# Designing a minibinder against a Desulfosporosinus iron-sulfur flavoprotein

The site on this iron-sulfur flavoprotein, from an unclassified Desulfosporosinus, poses a mixed chemical problem: exposed strand backbone and hydrophobic side chains lie among acidic residues. A binder must complement all of these while holding its own shape. Structures and binding outcomes here all come from computation, and none is an experimental measurement.

Target, possibly one domain of the protein: MGIEILGISASLIPNSNTDRLVLQVLQTSGLDYEFVKLSHLNVGPCRACKACKEDNICKASDNFPELAIKLQAAKGLVIGGYTPSGVLDSFTKTFLERLRSRRHLNGSTEQKYVVTIISGLSKQTRELALKAIGKELLMENMQPVAQLNIEENVPDLTMEDQPVWEMAGQSGKLLAQFITEEIECWLDYE

Starting 66-residue binder: SVRKIKKIVKAMIKLAEQVADDDDDDDDDELFAKFGVEITDTDDAVSARVTKPPSSFGGLHLVIRK

Predicted structure:
């Protein structure tokens, strides 16, 4: 039985707040899902080998081709990233760049729906990262239907006590609604 | 349905504003005016546009076919 939603987290910290928020979105969707922590995979930058040009299938020897198969089957994507130096983390950025392998032969026309979660120290940094992610996703016909912010420096609190926990649950239900009802959606950044 | 698309748009805006949606629609007119929400209901579809999106969220167009 195939998955309906793929969830990824770029966090390096075991059971991080980002991991937990991604899982909360996945769990509240009520749909079949898989959770993947990018630091547990070998997903590197594109090596420019061009082997994907004829069939939109990446043939690299790392873990991206396997991940791409799961994403192809899924209708939804949940992305959890962070901003370690004031910009989007390298794990999330690398994953997004590898998606370009899917677009050489007119790409997939199937619309996918995304929930994005970004942690960081400043609101401006988080908003810039979310916008950058959104722009890359639109090139893949992937629509970010919910975007969540988390302050990176929230100390000594359980994630379940934060307002964002309820928002993650609402995002999961919203994501499921888009997937099951196939709601047509277009976003325009700028 | 118009009610359904309004609830979806409200939920999306509230999440973008980092506020949980309370499923209370008594302030919808002010919210929709603030973010430039335009609802169109035709024989074939109900659609919504958000023309003044929150800063981190893009402009939005939704369509629900009848």
């Amino acid at each position: 039985m195939g998955i309906e939603i793929l969830g990824i987290s770029a966090s390096l910290i075991p059971n991080s707040n980002t991991d937990r928020l991604v899982l909360q979105v996945l769990q509240t969707s009520g749909l079949d899902y898989e959770f993947v922590k990018l630091s547990h995979l070998n997903v590197g930058p594109c090596r420019a080998c061009k082997a994907c040009k004829e069939d939109n299938i990446c043939k690299a020897s790392d873990n991206f081709p396997e991940l791409a198969i799961k994403l192809q089957a899924a209708k939804g994507l949940v992305i959890g990233g962070y901003t370690p130096s004031g910009v989007l983390d390298s794990f999330t950025k690398t994953f997004l760049e590898r998606l370009r392998s899917r677009r050489h032969l007119n790409g997939s026309t199937e619309q996918k729906y995304v929930v994005t979660i970004i942690s960081g120290l400043s609101k401006q940094t988080r908003e810039l990262a979310l916008k950058a992610i959104g722009k890359e996703l639109l090139m893949e016909n992937m629509q970010p239907v919910a975007q969540l912010n988390i302050e990176e420096n929230v100390p000594d609190l359980t994630m379940e006590d934060q307002p964002v926990w309820e928002m993650a649950g609402q995002s999961g239900k919203l994501l499921a609604q888009f997937i099951t009802e196939e709601i047509e959606c277009w976003l325009d950044y700028e | 349905s118009v009610r359904k698309i309004k609830k979806i748009v409200k939920a999306m805006i509230k999440l973008a504003e980092q506020v949980a949606d309370d499923d209370d629609d008594d302030d919808d007119d002010e919210l929709f005016a603030k973010f430039g929400v335009e609802i169109t209901d035709t024989d074939d579809a109900v659609s919504a546009r958000v023309t003044k999106p929150p800063s981190s969220f893009g402009g939005l167009h939704l369509v629900i076919r009848k």

Residues numbered above 100 here are the target's, and the rest are the binder's. Initially, the binder's first helix lies against target Met167, Gln177 and Phe178, and its third strand pairs with target Glu184 through Asp188. Loops around binder positions 20 and 56 flank these elements. Each step modifies the running best and is compared with it.

## The paired strand and flanking loops

Step 1 swaps Ala20 to Pro, Phe57 to Leu, Gly59 to Arg and Val63 to Arg. The predicted effect is positive, and all four carry forward. Arg63 retains the backbone hydrogen bonding to Glu184 and adds a salt bridge to its side chain, while neighboring Ile64 now meets Ile183. Pro20 extends the loop's contact from Glu166 to Pro163 and Met167. Arg59 preserves the backbone pairing with Asp188, and Leu57 only grazes the target. No single swap can be credited.

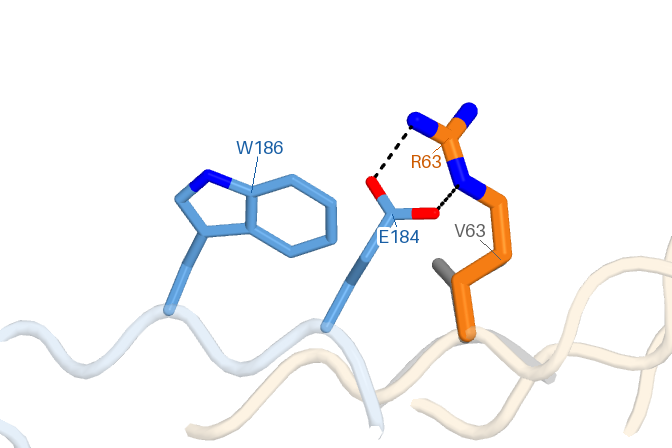
Val63 to Arg beside Glu184 and Trp186, with the old side chain gray, the new one orange and target residues blue. Here and below, any dashes link polar atoms that lie close in one sampled model; only those that persist from model to model count as bonds in the text.

Step 2 changes Lys4 to Arg, Gln18 to Gly, Pro20 to Asp and Leu57 to Ser. Together they are predicted to diminish binding. Arg4 still pairs with Glu181, but Gly18 cannot replace the glutamine's hydrogen bonds to the backbone of Gln147 and Asn149, or its packing on Leu148. Asp20 loses the proline's contacts, perhaps repelled by Glu166, and Ser57 makes no lasting contact.

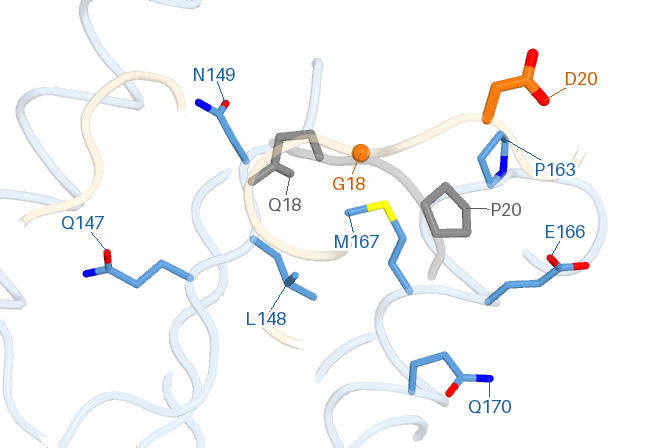
Gln18 to Gly and Pro20 to Asp, with target residues including Gln147, Asn149 and Glu166.

Step 3 tries Met12 to Ser, Pro20 to Glu, Leu62 to Phe and Arg63 to Ile, for a large predicted loss. The binder cannot be placed reliably, so only the old contacts offer clues. Helix residue Met12 and strand residue Leu62 both rested on Phe178, and serine may be too small and phenylalanine too bulky for those places. Isoleucine also cannot form the salt bridge to Glu184.

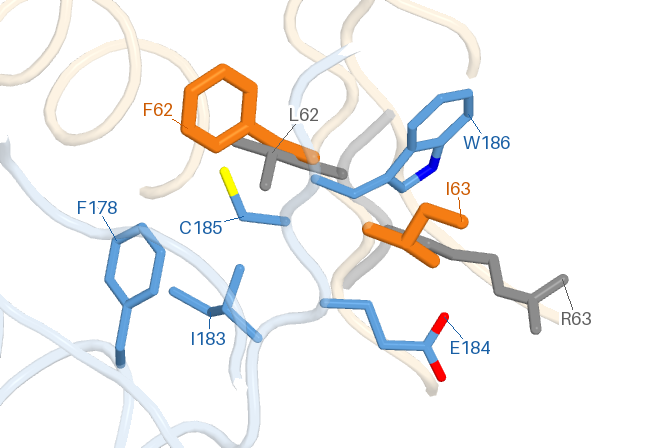
Leu62 to Phe and Arg63 to Ile, with Phe178 and Ile183 through Trp186.

Step 4 combines Ile8 to Met, Gln18 to Arg, Leu57 to Arg and Leu60 to Phe. It is predicted to be strongly deleterious. Met8 keeps the helix against Gln177 and Phe178, Phe60 stays on Leu187, and Arg57 finds the backbone of Pro144. The likeliest trouble is Arg18, which still bonds to Asn149 but gives up the glutamine's backbone bonds and brings its positive charge close to Arg126.

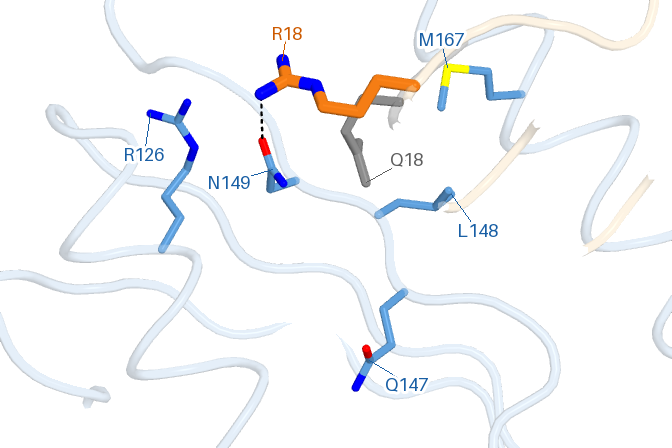
Gln18 to Arg, with Arg126, Gln147 through Asn149, and Met167.

## The loop following the first helix

Step 5 swaps Val19 to Gln alone and is predicted to be neutral. Either side chain merely brushes Met167, which may explain the tolerance. The running best stays as in step 1.

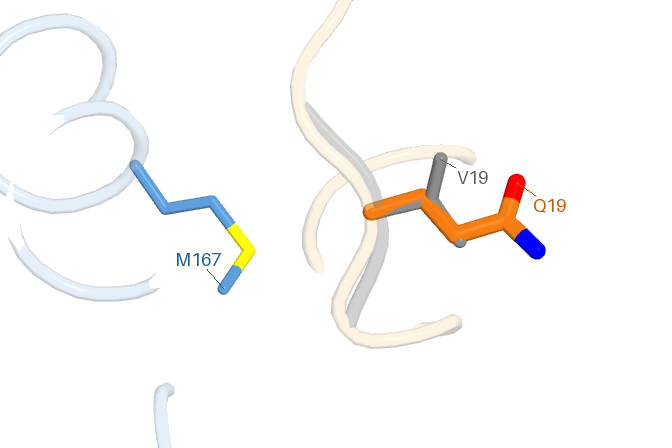
Val19 to Gln near Met167.

Step 6 swaps Asp21 to Val, which is predicted to boost binding and joins the running best. The hydrogen bond from the loop's backbone to Gln170 survives, and valine now packs against that residue too. Removing a negative charge near an acidic target helix may also help.

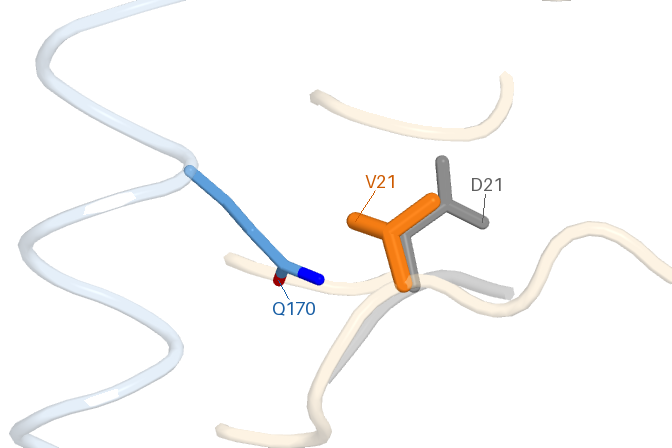
Asp21 to Val beside Gln170.

## The loops and the hydrophobic patch

Step 7 changes Ser56 to Ala, in the loop before the paired strand. No appreciable change is predicted, and the swap is dropped. Alanine, like serine, only skims Gln147 and Tyr189, so the hydroxyl seems to contribute little.

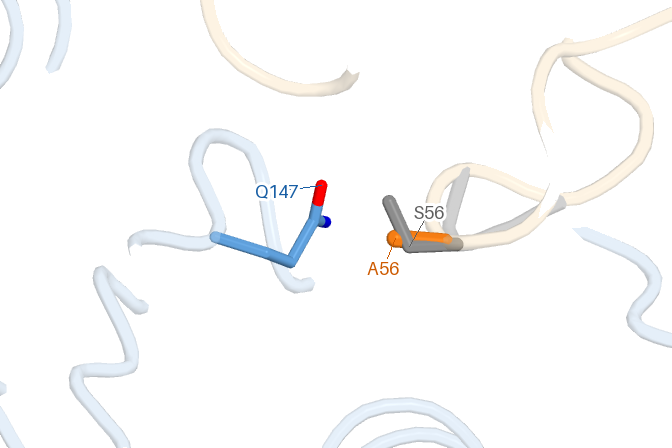
Ser56 to Ala near Gln147.

Step 8 introduces Ile8 to His, Gln18 to Ile, Gly58 to Phe and Leu60 to Lys. The predicted effect is strongly negative. No dependable bound arrangement emerges, leaving the cause uncertain. Polar side chains replace hydrophobic ones that lay on Phe178 and Leu187, while isoleucine cannot supply the side-chain hydrogen bonds of Gln18.

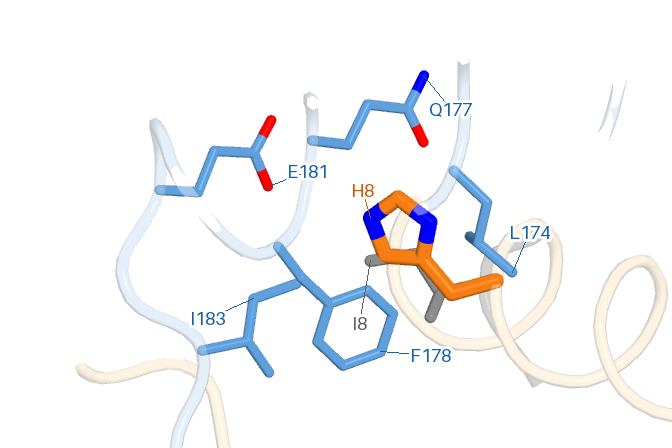
Ile8 to His, with Leu174, Gln177, Phe178, Glu181 and Ile183.

Step 9 swaps Pro20 to Gln, Val21 to Gln, Gly58 to Phe and Leu62 to Tyr. Predicted binding falls sharply. Phe58 reaches a new surface including Lys131, Leu138 and Pro144, and Tyr62 stays on Phe178 and Cys185. However, Gln20 hardly touches Glu166, Gln21 loses the backbone bond to Gln170, and unchanged Gln18 loses its bonds to Gln147 and Asn149. The new aromatic contact apparently cannot offset this disrupted loop.

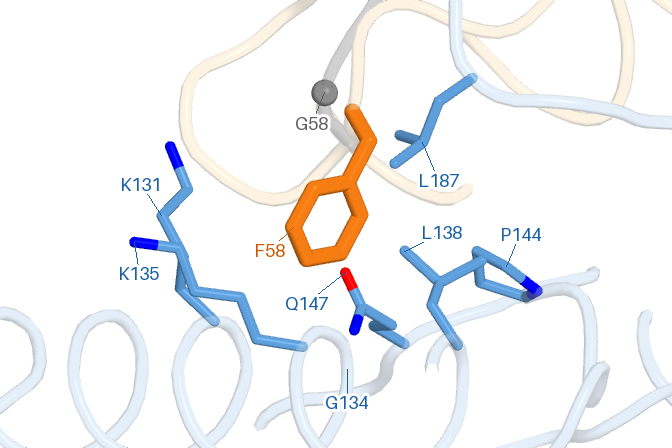
Gly58 to Phe, with target residues including Lys131, Leu138 and Pro144.

## The approach to the paired strand

Step 10 pairs Ser55 to Gly with Ser56 to Ala. The result is a predicted gain, and both enter the running best. Position 55 gives up its hydrogen bond to Glu127, but Ala56 now settles against Glu127 and Leu130, and Leu57 reaches Pro144. Since Ala56 alone was neutral, glycine appears to make the difference, plausibly by freeing the loop to bend toward the target. Whether it needs alanine beside it is untested.

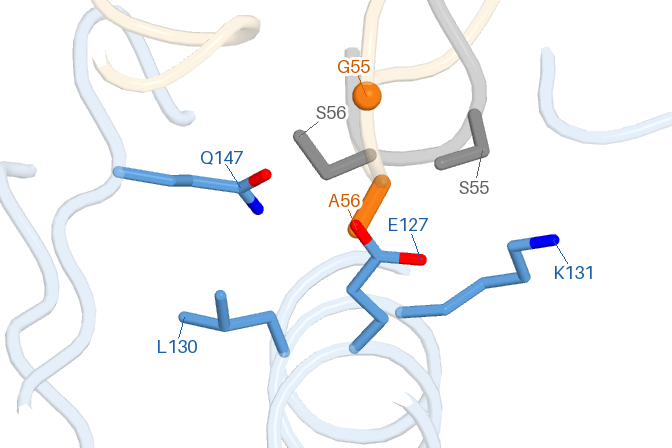
Ser55 to Gly and Ser56 to Ala, with Glu127, Leu130, Lys131 and Gln147.

Step 11 changes Gly58 to Gln and Arg59 to Glu, and is predicted to be deleterious. In the running best, Arg59 now forms a salt bridge with Asp188. Glu59 keeps the backbone pairing but puts like charges together. Gln58 gains contact with Tyr189, while Ala56 leaves Glu127 and Leu130. Both repulsion and a displaced loop could contribute.

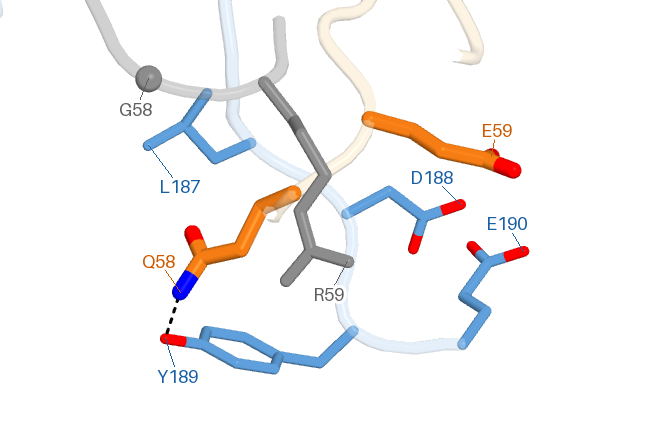
Gly58 to Gln and Arg59 to Glu, with Leu187 through Glu190.

## Side chains across the helix, loops and strand

Step 12 tries Val21 to Ile and Leu60 to Tyr. The pair is predicted to be neutral and is not kept. Ile21 reproduces valine's packing and backbone bond at Gln170, and Tyr60 rests on Leu187 as leucine did. The extra bulk seems to fit without adding anything useful.

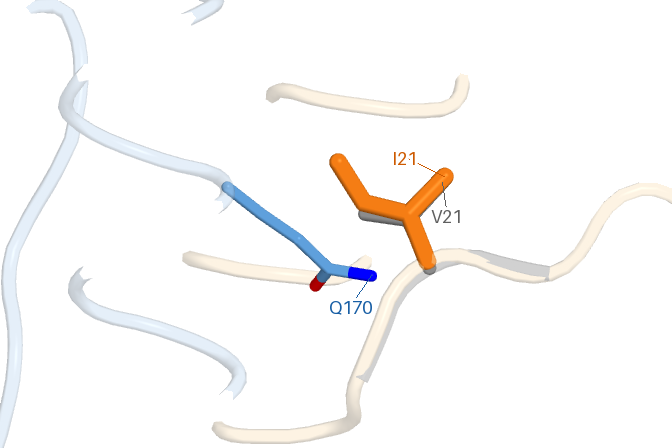
Val21 to Ile beside Gln170.

Step 13 swaps Pro20 to His and Ala56 to Arg, giving a large predicted loss. Arg56 forms a salt bridge with Glu127 and still touches Leu130, but Leu57 leaves Pro144. His20 has only glancing contact with Glu166 and Met167, and Gln18 loses its bond to Gln147. Either swap could be unseating its loop, despite the favorable charge pair.

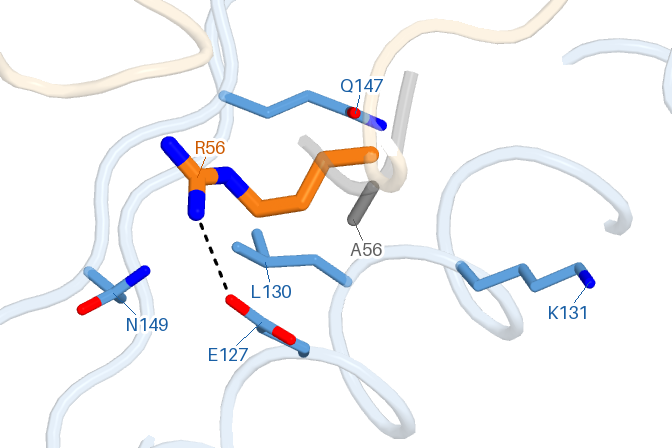
Ala56 to Arg, with target residues including Glu127 and Leu130.

Step 14 makes the swaps Leu15 to Pro and Arg59 to Met. They are predicted to diminish binding greatly. Leu15 lay along Met167, Gln170 and Ser171, whereas Pro15 packs only on Leu148. Lacking a backbone NH, proline may distort the helix and the following loop, where Gln18 loses Gln147 and Leu148. Met59 keeps the strand pairing but forfeits the salt bridge to Asp188.

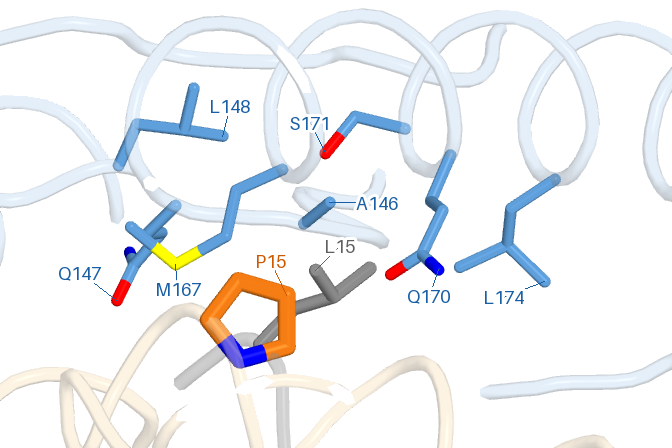
Leu15 to Pro, with target residues including Leu148, Met167, Gln170 and Ser171.

Step 15 combines Val19 to Gln with Leu57 to Glu. The predicted effect is negative. Leu57 packed against Pro144, Gln147 and Leu187, with a backbone hydrogen bond to Gln147, while Glu57 just grazes Tyr189. Gln19 was neutral in an earlier background and still only brushes Met167, so a charge at the largely nonpolar seat of residue 57 is the likelier cause.

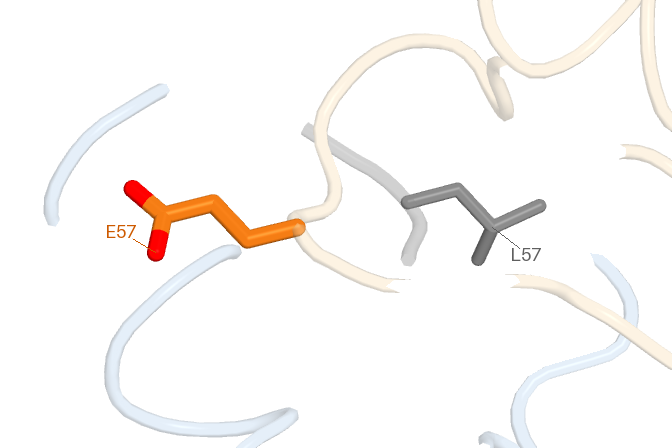
Leu57 to Glu, with the old binder overlaid on the new pose and no target residue near enough to draw.

## What this target wants

The best design overall comes from step 10 and carries Pro20, Val21, Gly55, Ala56, Leu57, Arg59 and Arg63. Its interface is modelled with confidence, and it is predicted to bind far better than the start.

Final binder: SVRKIKKIVKAMIKLAEQVPVDDDDDDDDELFAKFGVEITDTDDAVSARVTKPPGALGRLHLRIRK

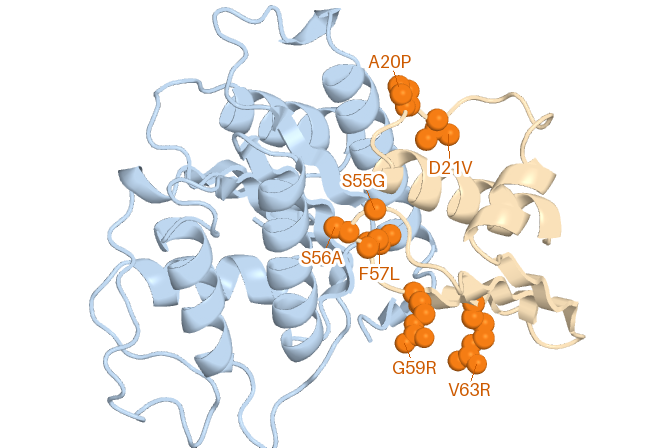
The final complex, with the target pale blue, the binder pale orange and side chains that differ from the start as orange spheres.

The predictions favor a binder strand paired with target Glu184, Trp186 and Asp188, with arginines at 59 and 63 meeting the acids. Lys4 and Arg65 add salt bridges to Glu181 and Glu184. Hydrophobic Ile8, Met12 and Leu62 cover Phe178, Leu15 lies on Met167, and leucine or tyrosine at 60 covers Leu187.

In the loops, the predictions favor Gln18 for bonding to the target backbone, Pro20 against Glu166 and Met167, and valine or isoleucine at 21 against Gln170. A small, flexible Gly55 and Ala56 pair appears to let Leu57 settle on Pro144. Position 19 tolerates valine or glutamine.

The predictions argue against acids at 20, 57 or 59, arginine at 18 near Arg126, proline at 15, and polar replacements in the hydrophobic patch. These warnings come from combined swaps, so each remains an inference. A new contact seems to be worth little if the loops lose their hold to accommodate it.